# Fitting an antibody to a Nif11 domain surface

How should an antibody cover a surface where aromatic and aliphatic side chains lie among charged and polar ones? Burying nonpolar groups is generally favorable, but polar groups stripped of water need new partners. A largely helical site on a Nif11 domain-containing protein from Bacteroidota poses this problem.

Target: MALGKAIRFIRQASFDKEFRKACYNVETKEELLQILDFNDAEFEDAFNMELVKCQTSEQADMIYQLKSWYHMI

Starting antibody Fv: VH: QVQLVQSGAEVKKPGASVKVSCKAFGYTFTKSLVHWVRQAPGQGLEWVGWIRPGSGKTNYAQKFQGRVTMTRDTSISTAYMELSRLRSDDTAVYYCARLDFGFFTLDIWGQGTMVTVSS VL: DIQMTQSPSSVSASVGDRVTIACRASESVLSLLNWYQQRPGKAPQLLIYAASSLESGVPSRFSGSGSGTDFTLTINSLQPEDFATYYCQQNFDLHFTFGGGTKLEIK

Predicted structure:
């Protein structure tokens, strides 16, 4: 359930440029997570699950950059 | 106009501490990262760490763990880097730089702050 | 940390020459590799991001290529203002790392 929210977040941030831009504009991770309702462990599990589904270098680049951003906020 | 303006040059003795400031202009300070990068005379660029001004979260290069502290004052859009127990090989120009999340680049750099450690 | 190795450490060249600078990562950084130019006495400036994309305002004589562990910066038809030091930098990991630099000098 919260893992499912993390999976959907990663998918949406990968496909939707405007959603991704809005995410980058939050001030803190806590601010984001109040809206998205998942924790760091659920994000890491979702990241690993979505990474193995990547079929192109561009998909992998995007997902790794999302992970980097998530850990920098 | 987006820019980072750093504090002036410092001369310190071994064993002292130095605190360099980096004031941000022209962008929302709390929604980006500030990185610190140093360069010893005649040497290459060496990454020191970053601070996220919005949360205060930091990440330091292993070499500087225990000696560096990065802080910020969001009310004046200013980041700080403090390096303690200075040695002569800490003599360097210290740069602050903004991370652009669009492409994860250091796109705006401060002018640099020379820190000289000598007896 | 991911080690970035640049070669050569310095190169002498003439205006109009073509120069190639290499950068190697100790492990794959995908295409998450930037290049910076630093003129003497100045702060570094972003030149190339994502291995091959030119930053706004960068002349087209600069180009970048590579992915994984091996990357190249190429400067075609050198101009006097191109004599500077060039650094690669990976942004794959939270701990950014720079190459040792390549100093481009006038012959």

Every complex here is a computed model, and every binding outcome is a prediction rather than a measurement. Numbering runs sequentially along each chain. Antibody residues are marked heavy-chain or light-chain; the others belong to the target.

## Heavy-chain G54S

Heavy-chain G54, in CDR-H2, only grazes E27 and T28. Does serine improve binding?

Result: No, a regression is predicted. The candidate yields no reliable pose, so its contacts cannot explain why.

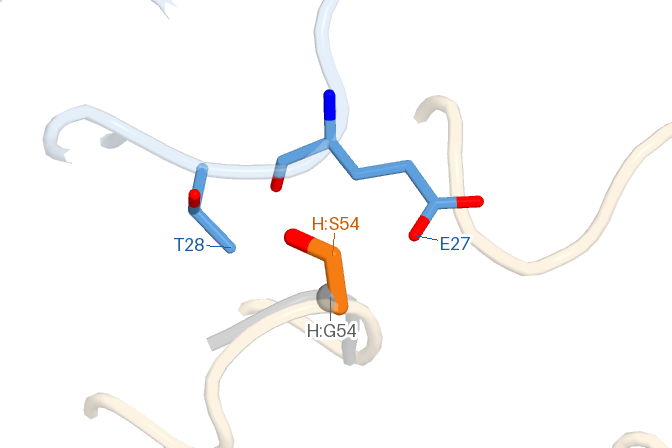
Heavy-chain G54S laid onto the earlier design's pose, with the old residue gray, the new one orange, and target E27 and T28 blue. Only one of the repeated predictions is pictured each time, with dashes for its possible hydrogen bonds; only those that persist from model to model count as bonds in the text.

## Heavy-chain F101L

Heavy-chain F101, in CDR-H3, rests against Y24 and W69. In which direction does leucine shift affinity?

Result: Downward; predicted affinity drops. The modelled complex is too uncertain to interpret, though an aromatic ring may suit these aromatic neighbors better.

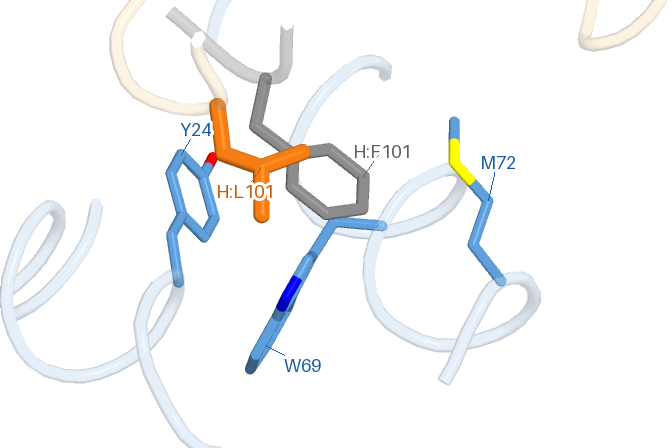
Heavy-chain F101L with target Y24, W69 and M72.

## Heavy-chain R52Y

Heavy-chain R52, in CDR-H2, hydrogen-bonds to the backbone of V26 and E27 and touches I73. How would you characterize binding with tyrosine here?

Result: Greatly improved in the prediction, and the change is carried forward. Tyrosine keeps those interactions and also lies against E27. Heavy-chain F101 gains contact with I73, while heavy-chain L99 loses M72. The rigid ring probably adds packing while still satisfying the target's backbone.

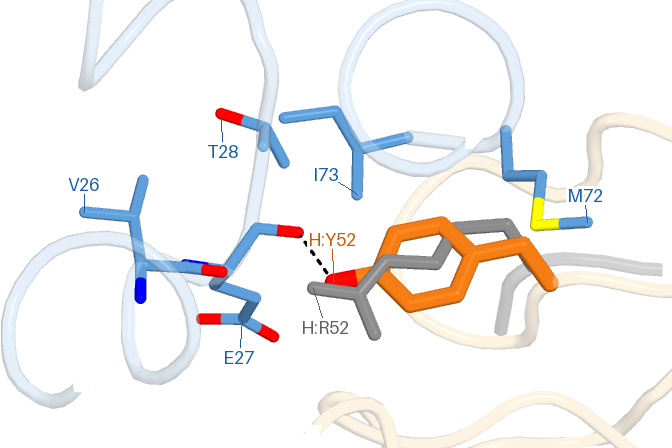
Heavy-chain R52Y with target V26, E27, T28, M72 and I73.

## Heavy-chain G102L

Heavy-chain G102, in CDR-H3, scarcely reaches Y24. A colleague expects leucine here to bind more poorly than the best design so far. Do you agree?

Result: No, it is predicted to bind more strongly, and the change is kept. Leucine meets K17, K21 and Y24, although heavy-chain Y52 loses its hydrogen bond to V26. The gain plausibly comes from covering the target's tyrosine ring and the nonpolar stems of its lysines.

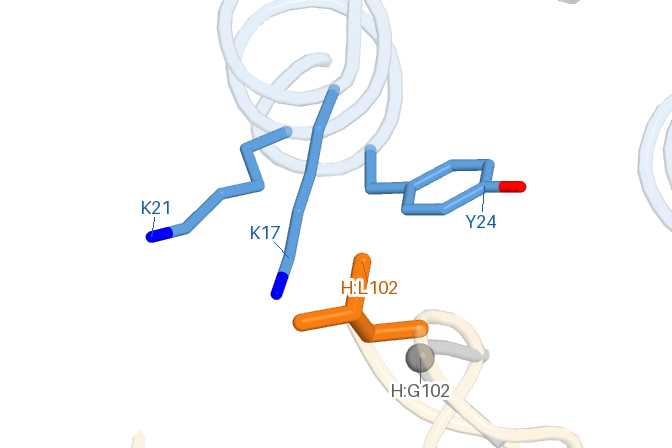
Heavy-chain G102L with target K17, K21 and Y24.

## Light-chain L94N

Light-chain L94, in CDR-L3, sits against S68, H71 and M72. What happens to binding with asparagine?

Result: It is expected to go down. Asparagine merely brushes S68 and M72, and heavy-chain F101 loses contact with M72, though light-chain L30 gains A60. A polar amide seems a poor cover for this patch.

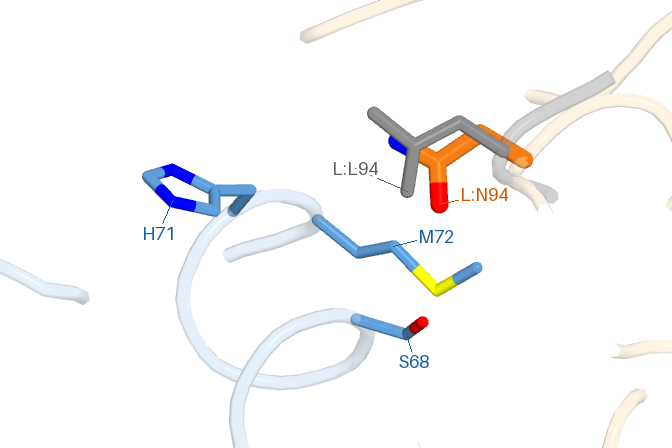
Light-chain L94N with target S68, H71 and M72.

## Heavy-chain F101I

In the best design so far, heavy-chain F101 touches Y24, W69, M72 and I73. Is isoleucine an improvement?

Result: No, a large regression is predicted. Isoleucine retains Y24 and W69 but loses M72 and I73, while heavy-chain Y52 regains its bond to V26. Hydrophobicity alone appears insufficient without the ring's reach.

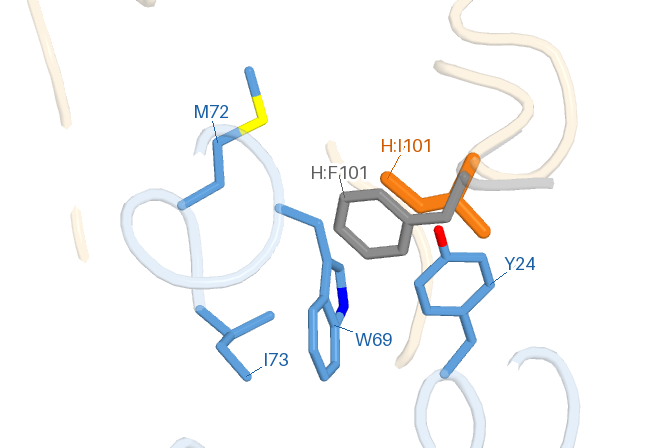
Heavy-chain F101I with target Y24, W69, M72 and I73.

## Heavy-chain F104L

Heavy-chain F104, in CDR-H3, lies along a helix at Q65, S68, W69 and M72. Which way does leucine move affinity?

Result: Downward, by prediction. Leucine holds only Q65, although light-chain L30 picks up A60. The smaller side chain probably cannot span successive helical turns.

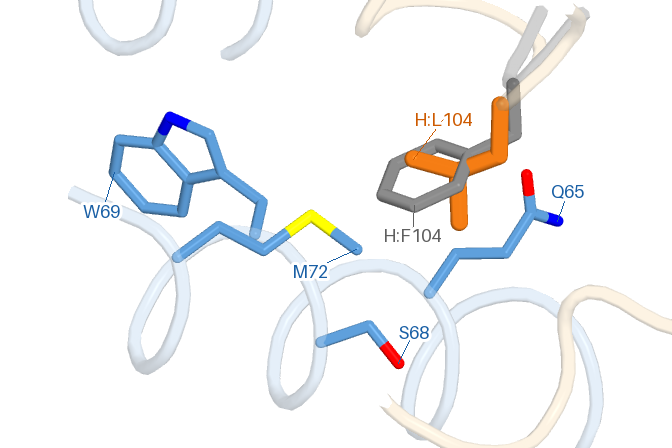
Heavy-chain F104L with target Q65, S68, W69 and M72.

## Light-chain L94Y

This candidate puts tyrosine where light-chain L94 meets S68, H71 and M72. How would you describe the outcome?

Result: Impaired binding is predicted. Tyrosine keeps S68 and H71 but loses M72, while light-chain L30 gains A60. Both asparagine and tyrosine give up close contact with M72, suggesting that leucine's fit to the methionine matters.

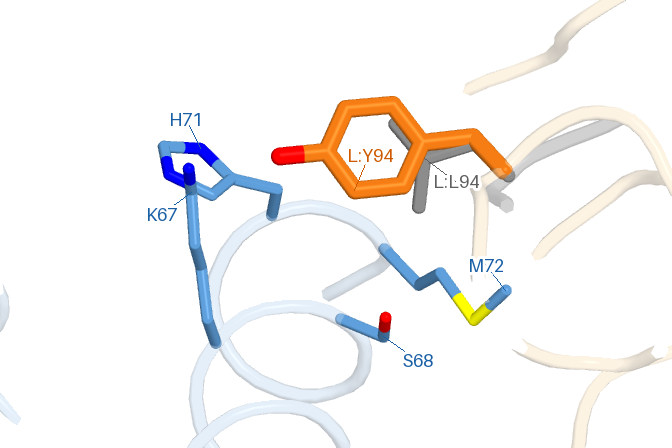
Light-chain L94Y with target K67, S68, H71 and M72.

## Heavy-chain L33F

Heavy-chain L33, in CDR-H1, also contacts M72. Is a colleague justified in expecting phenylalanine to weaken binding?

Result: Yes, computed binding is far poorer. No dependable pose emerges, so crowding by the larger ring is only a possible explanation.

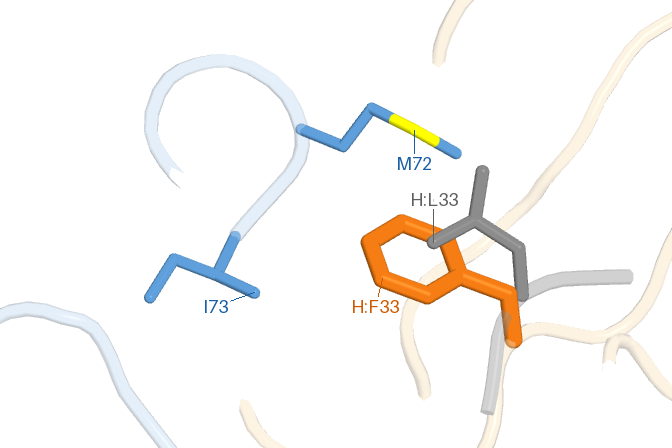
Heavy-chain L33F with target M72 and I73.

## Heavy-chain L33T

Here threonine replaces heavy-chain L33, which leans on M72. What happens to binding?

Result: It is predicted to go up, and the change is carried forward. Threonine still touches M72, heavy-chain Y52 now reaches it too, and light-chain L30 gains A60. A smaller residue may let its neighbors settle around the methionine.

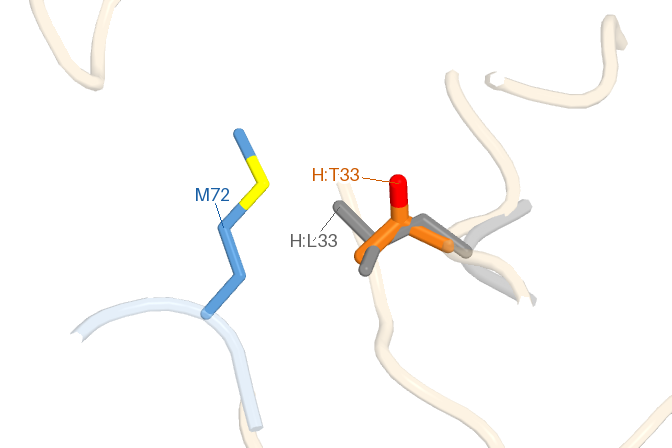
Heavy-chain L33T with target M72.

## Light-chain S31D

Light-chain S31, in CDR-L1, hydrogen-bonds through its backbone to D61. Does aspartate improve binding?

Result: No; predicted binding is neither better nor worse, so serine stays. Aspartate keeps the backbone bond, adds a hydrogen bond to S57 and presses against D61. Repulsion between the neighboring carboxylates may cancel those gains.

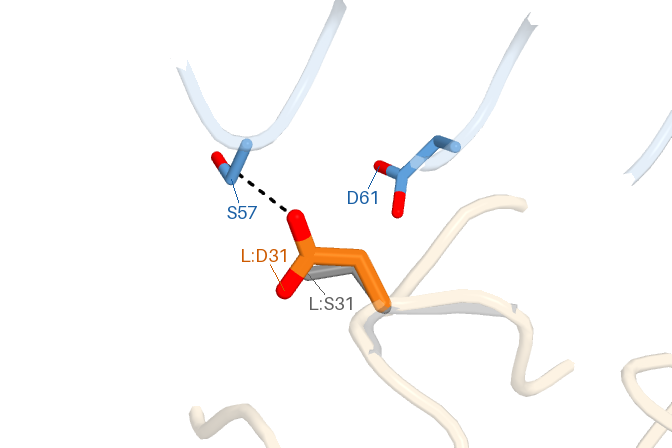
Light-chain S31D with target S57 and D61.

## Light-chain L30H

Light-chain L30, in CDR-L1, covers A60, D61 and Y64. In which direction does histidine shift affinity?

Result: Neither; modelled affinity is about the same, and leucine stays. Histidine contacts only Y64, and light-chain S31 loses its bond to D61. The lost interactions apparently contribute little overall.

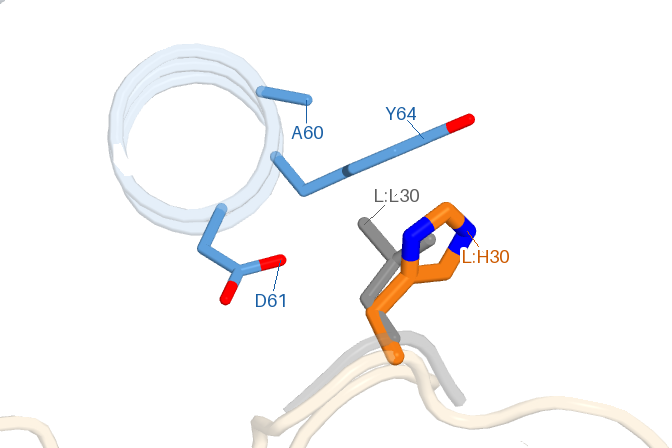
Light-chain L30H with target A60, D61 and Y64.

## Heavy-chain T30N

Heavy-chain T30, in CDR-H1, touches E27 and hydrogen-bonds to it. How would you characterize binding with asparagine?

Result: Essentially unchanged in the prediction, so threonine remains. Asparagine preserves both interactions, suggesting that either small hydrogen-bond donor serves.

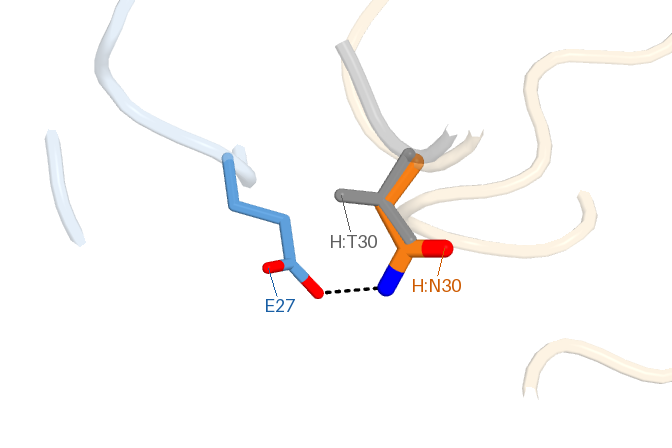
Heavy-chain T30N with target E27.

## Heavy-chain G54N

Heavy-chain G54 makes only glancing contact with E27 and T28. A colleague thinks asparagine will bind more poorly. Is that so?

Result: Yes, predicted binding is much weaker. Asparagine lies against E27 and hydrogen-bonds to its backbone, while heavy-chain T30 loses its packing there. These contacts hardly explain so large a drop. Since serine also fares worse, the loop may need glycine's small size or backbone freedom.

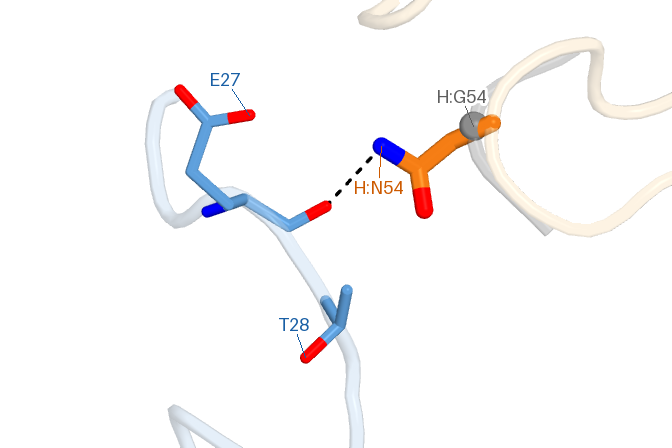
Heavy-chain G54N with target E27 and T28.

## Heavy-chain K31Q

Heavy-chain K31, in CDR-H1, rests on N25 and hydrogen-bonds to its backbone. What happens to binding with glutamine?

Result: It is expected to stay put, and lysine is retained. Glutamine makes the same contacts, and heavy-chain Y52 recovers its bond to V26. The positive charge seems dispensable.

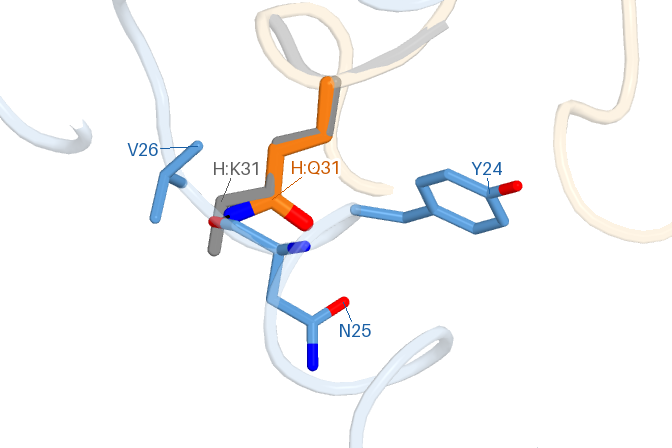
Heavy-chain K31Q with target Y24, N25 and V26.

## Heavy-chain F101L with L33T+R52Y+G102L

Heavy-chain F101 now bridges Y24, W69, M72 and I73, a wider patch than at the start. Is leucine an improvement in this setting?

Result: No, the prediction is a large regression. Like isoleucine, leucine keeps Y24 and W69 but misses M72 and I73, supporting the inference that the ring's reach matters.

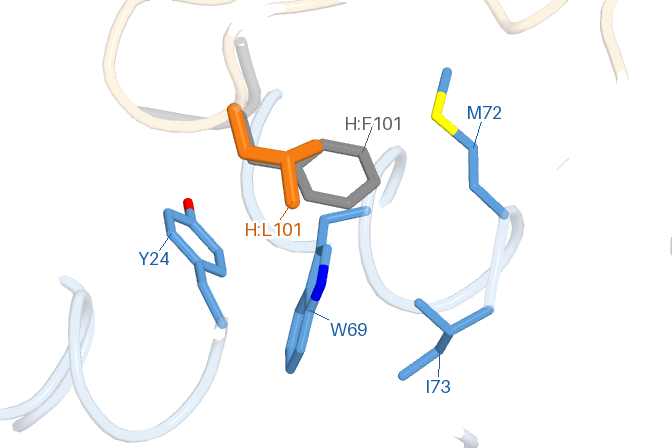
Heavy-chain F101L with target Y24, W69, M72 and I73.

## Heavy-chain F103M

Heavy-chain F103, in CDR-H3, just skims Q65. Which way does methionine move affinity?

Result: Neither way; predicted affinity is comparable, and phenylalanine stays. Methionine has equally faint contact with Q65, so this position probably adds little to the interface.

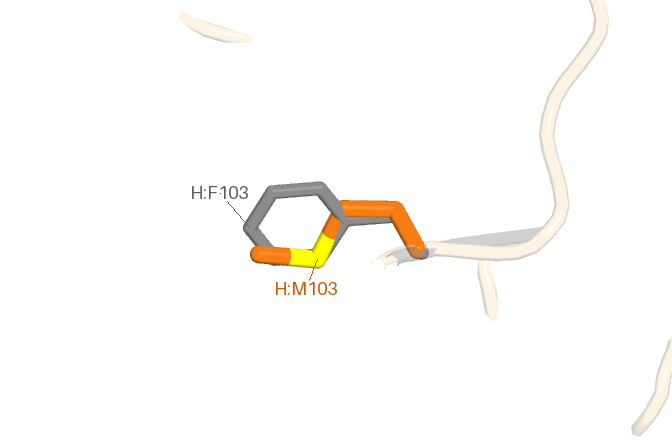
Heavy-chain F103M, with no target residue close enough to be drawn.

## What the target wants from a binder

The best design overall carries heavy-chain L33T+R52Y+G102L. Its interface is modelled with confidence, and it is predicted to bind far better than the start.

Final design: VH: QVQLVQSGAEVKKPGASVKVSCKAFGYTFTKSTVHWVRQAPGQGLEWVGWIYPGSGKTNYAQKFQGRVTMTRDTSISTAYMELSRLRSDDTAVYYCARLDFLFFTLDIWGQGTMVTVSS VL: DIQMTQSPSSVSASVGDRVTIACRASESVLSLLNWYQQRPGKAPQLLIYAASSLESGVPSRFSGSGSGTDFTLTINSLQPEDFATYYCQQNFDLHFTFGGGTKLEIK

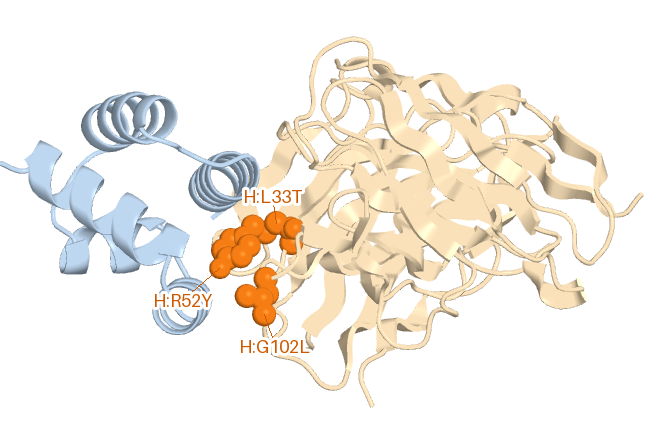
The final complex, with the target pale blue, the antibody pale orange and the heavy-chain L33T+R52Y+G102L side chains as orange spheres.

The predictions favor a closely fitted, mostly nonpolar cover over Y24, W69, M72 and I73. Phenylalanines at heavy-chain 101 and 104 span this area, and leucine at light-chain 94 meets M72. Heavy-chain W50 and L99 and light-chain F96 also surround that methionine, though no candidate tests them. On the heavy chain, the models prefer compact threonine at 33, tyrosine at 52 for both packing and a hydrogen bond to the target's backbone, and leucine at 102 to extend the cover to K17 and K21.

The margins appear more tolerant: the changes tried at heavy-chain 30, 31 and 103 and light-chain 30 and 31 leave predicted binding about level. The predictions argue against trading the central phenylalanines for branched aliphatic residues, enlarging heavy-chain 33, putting asparagine or tyrosine at light-chain 94, or replacing heavy-chain G54, even with a residue that adds a hydrogen bond.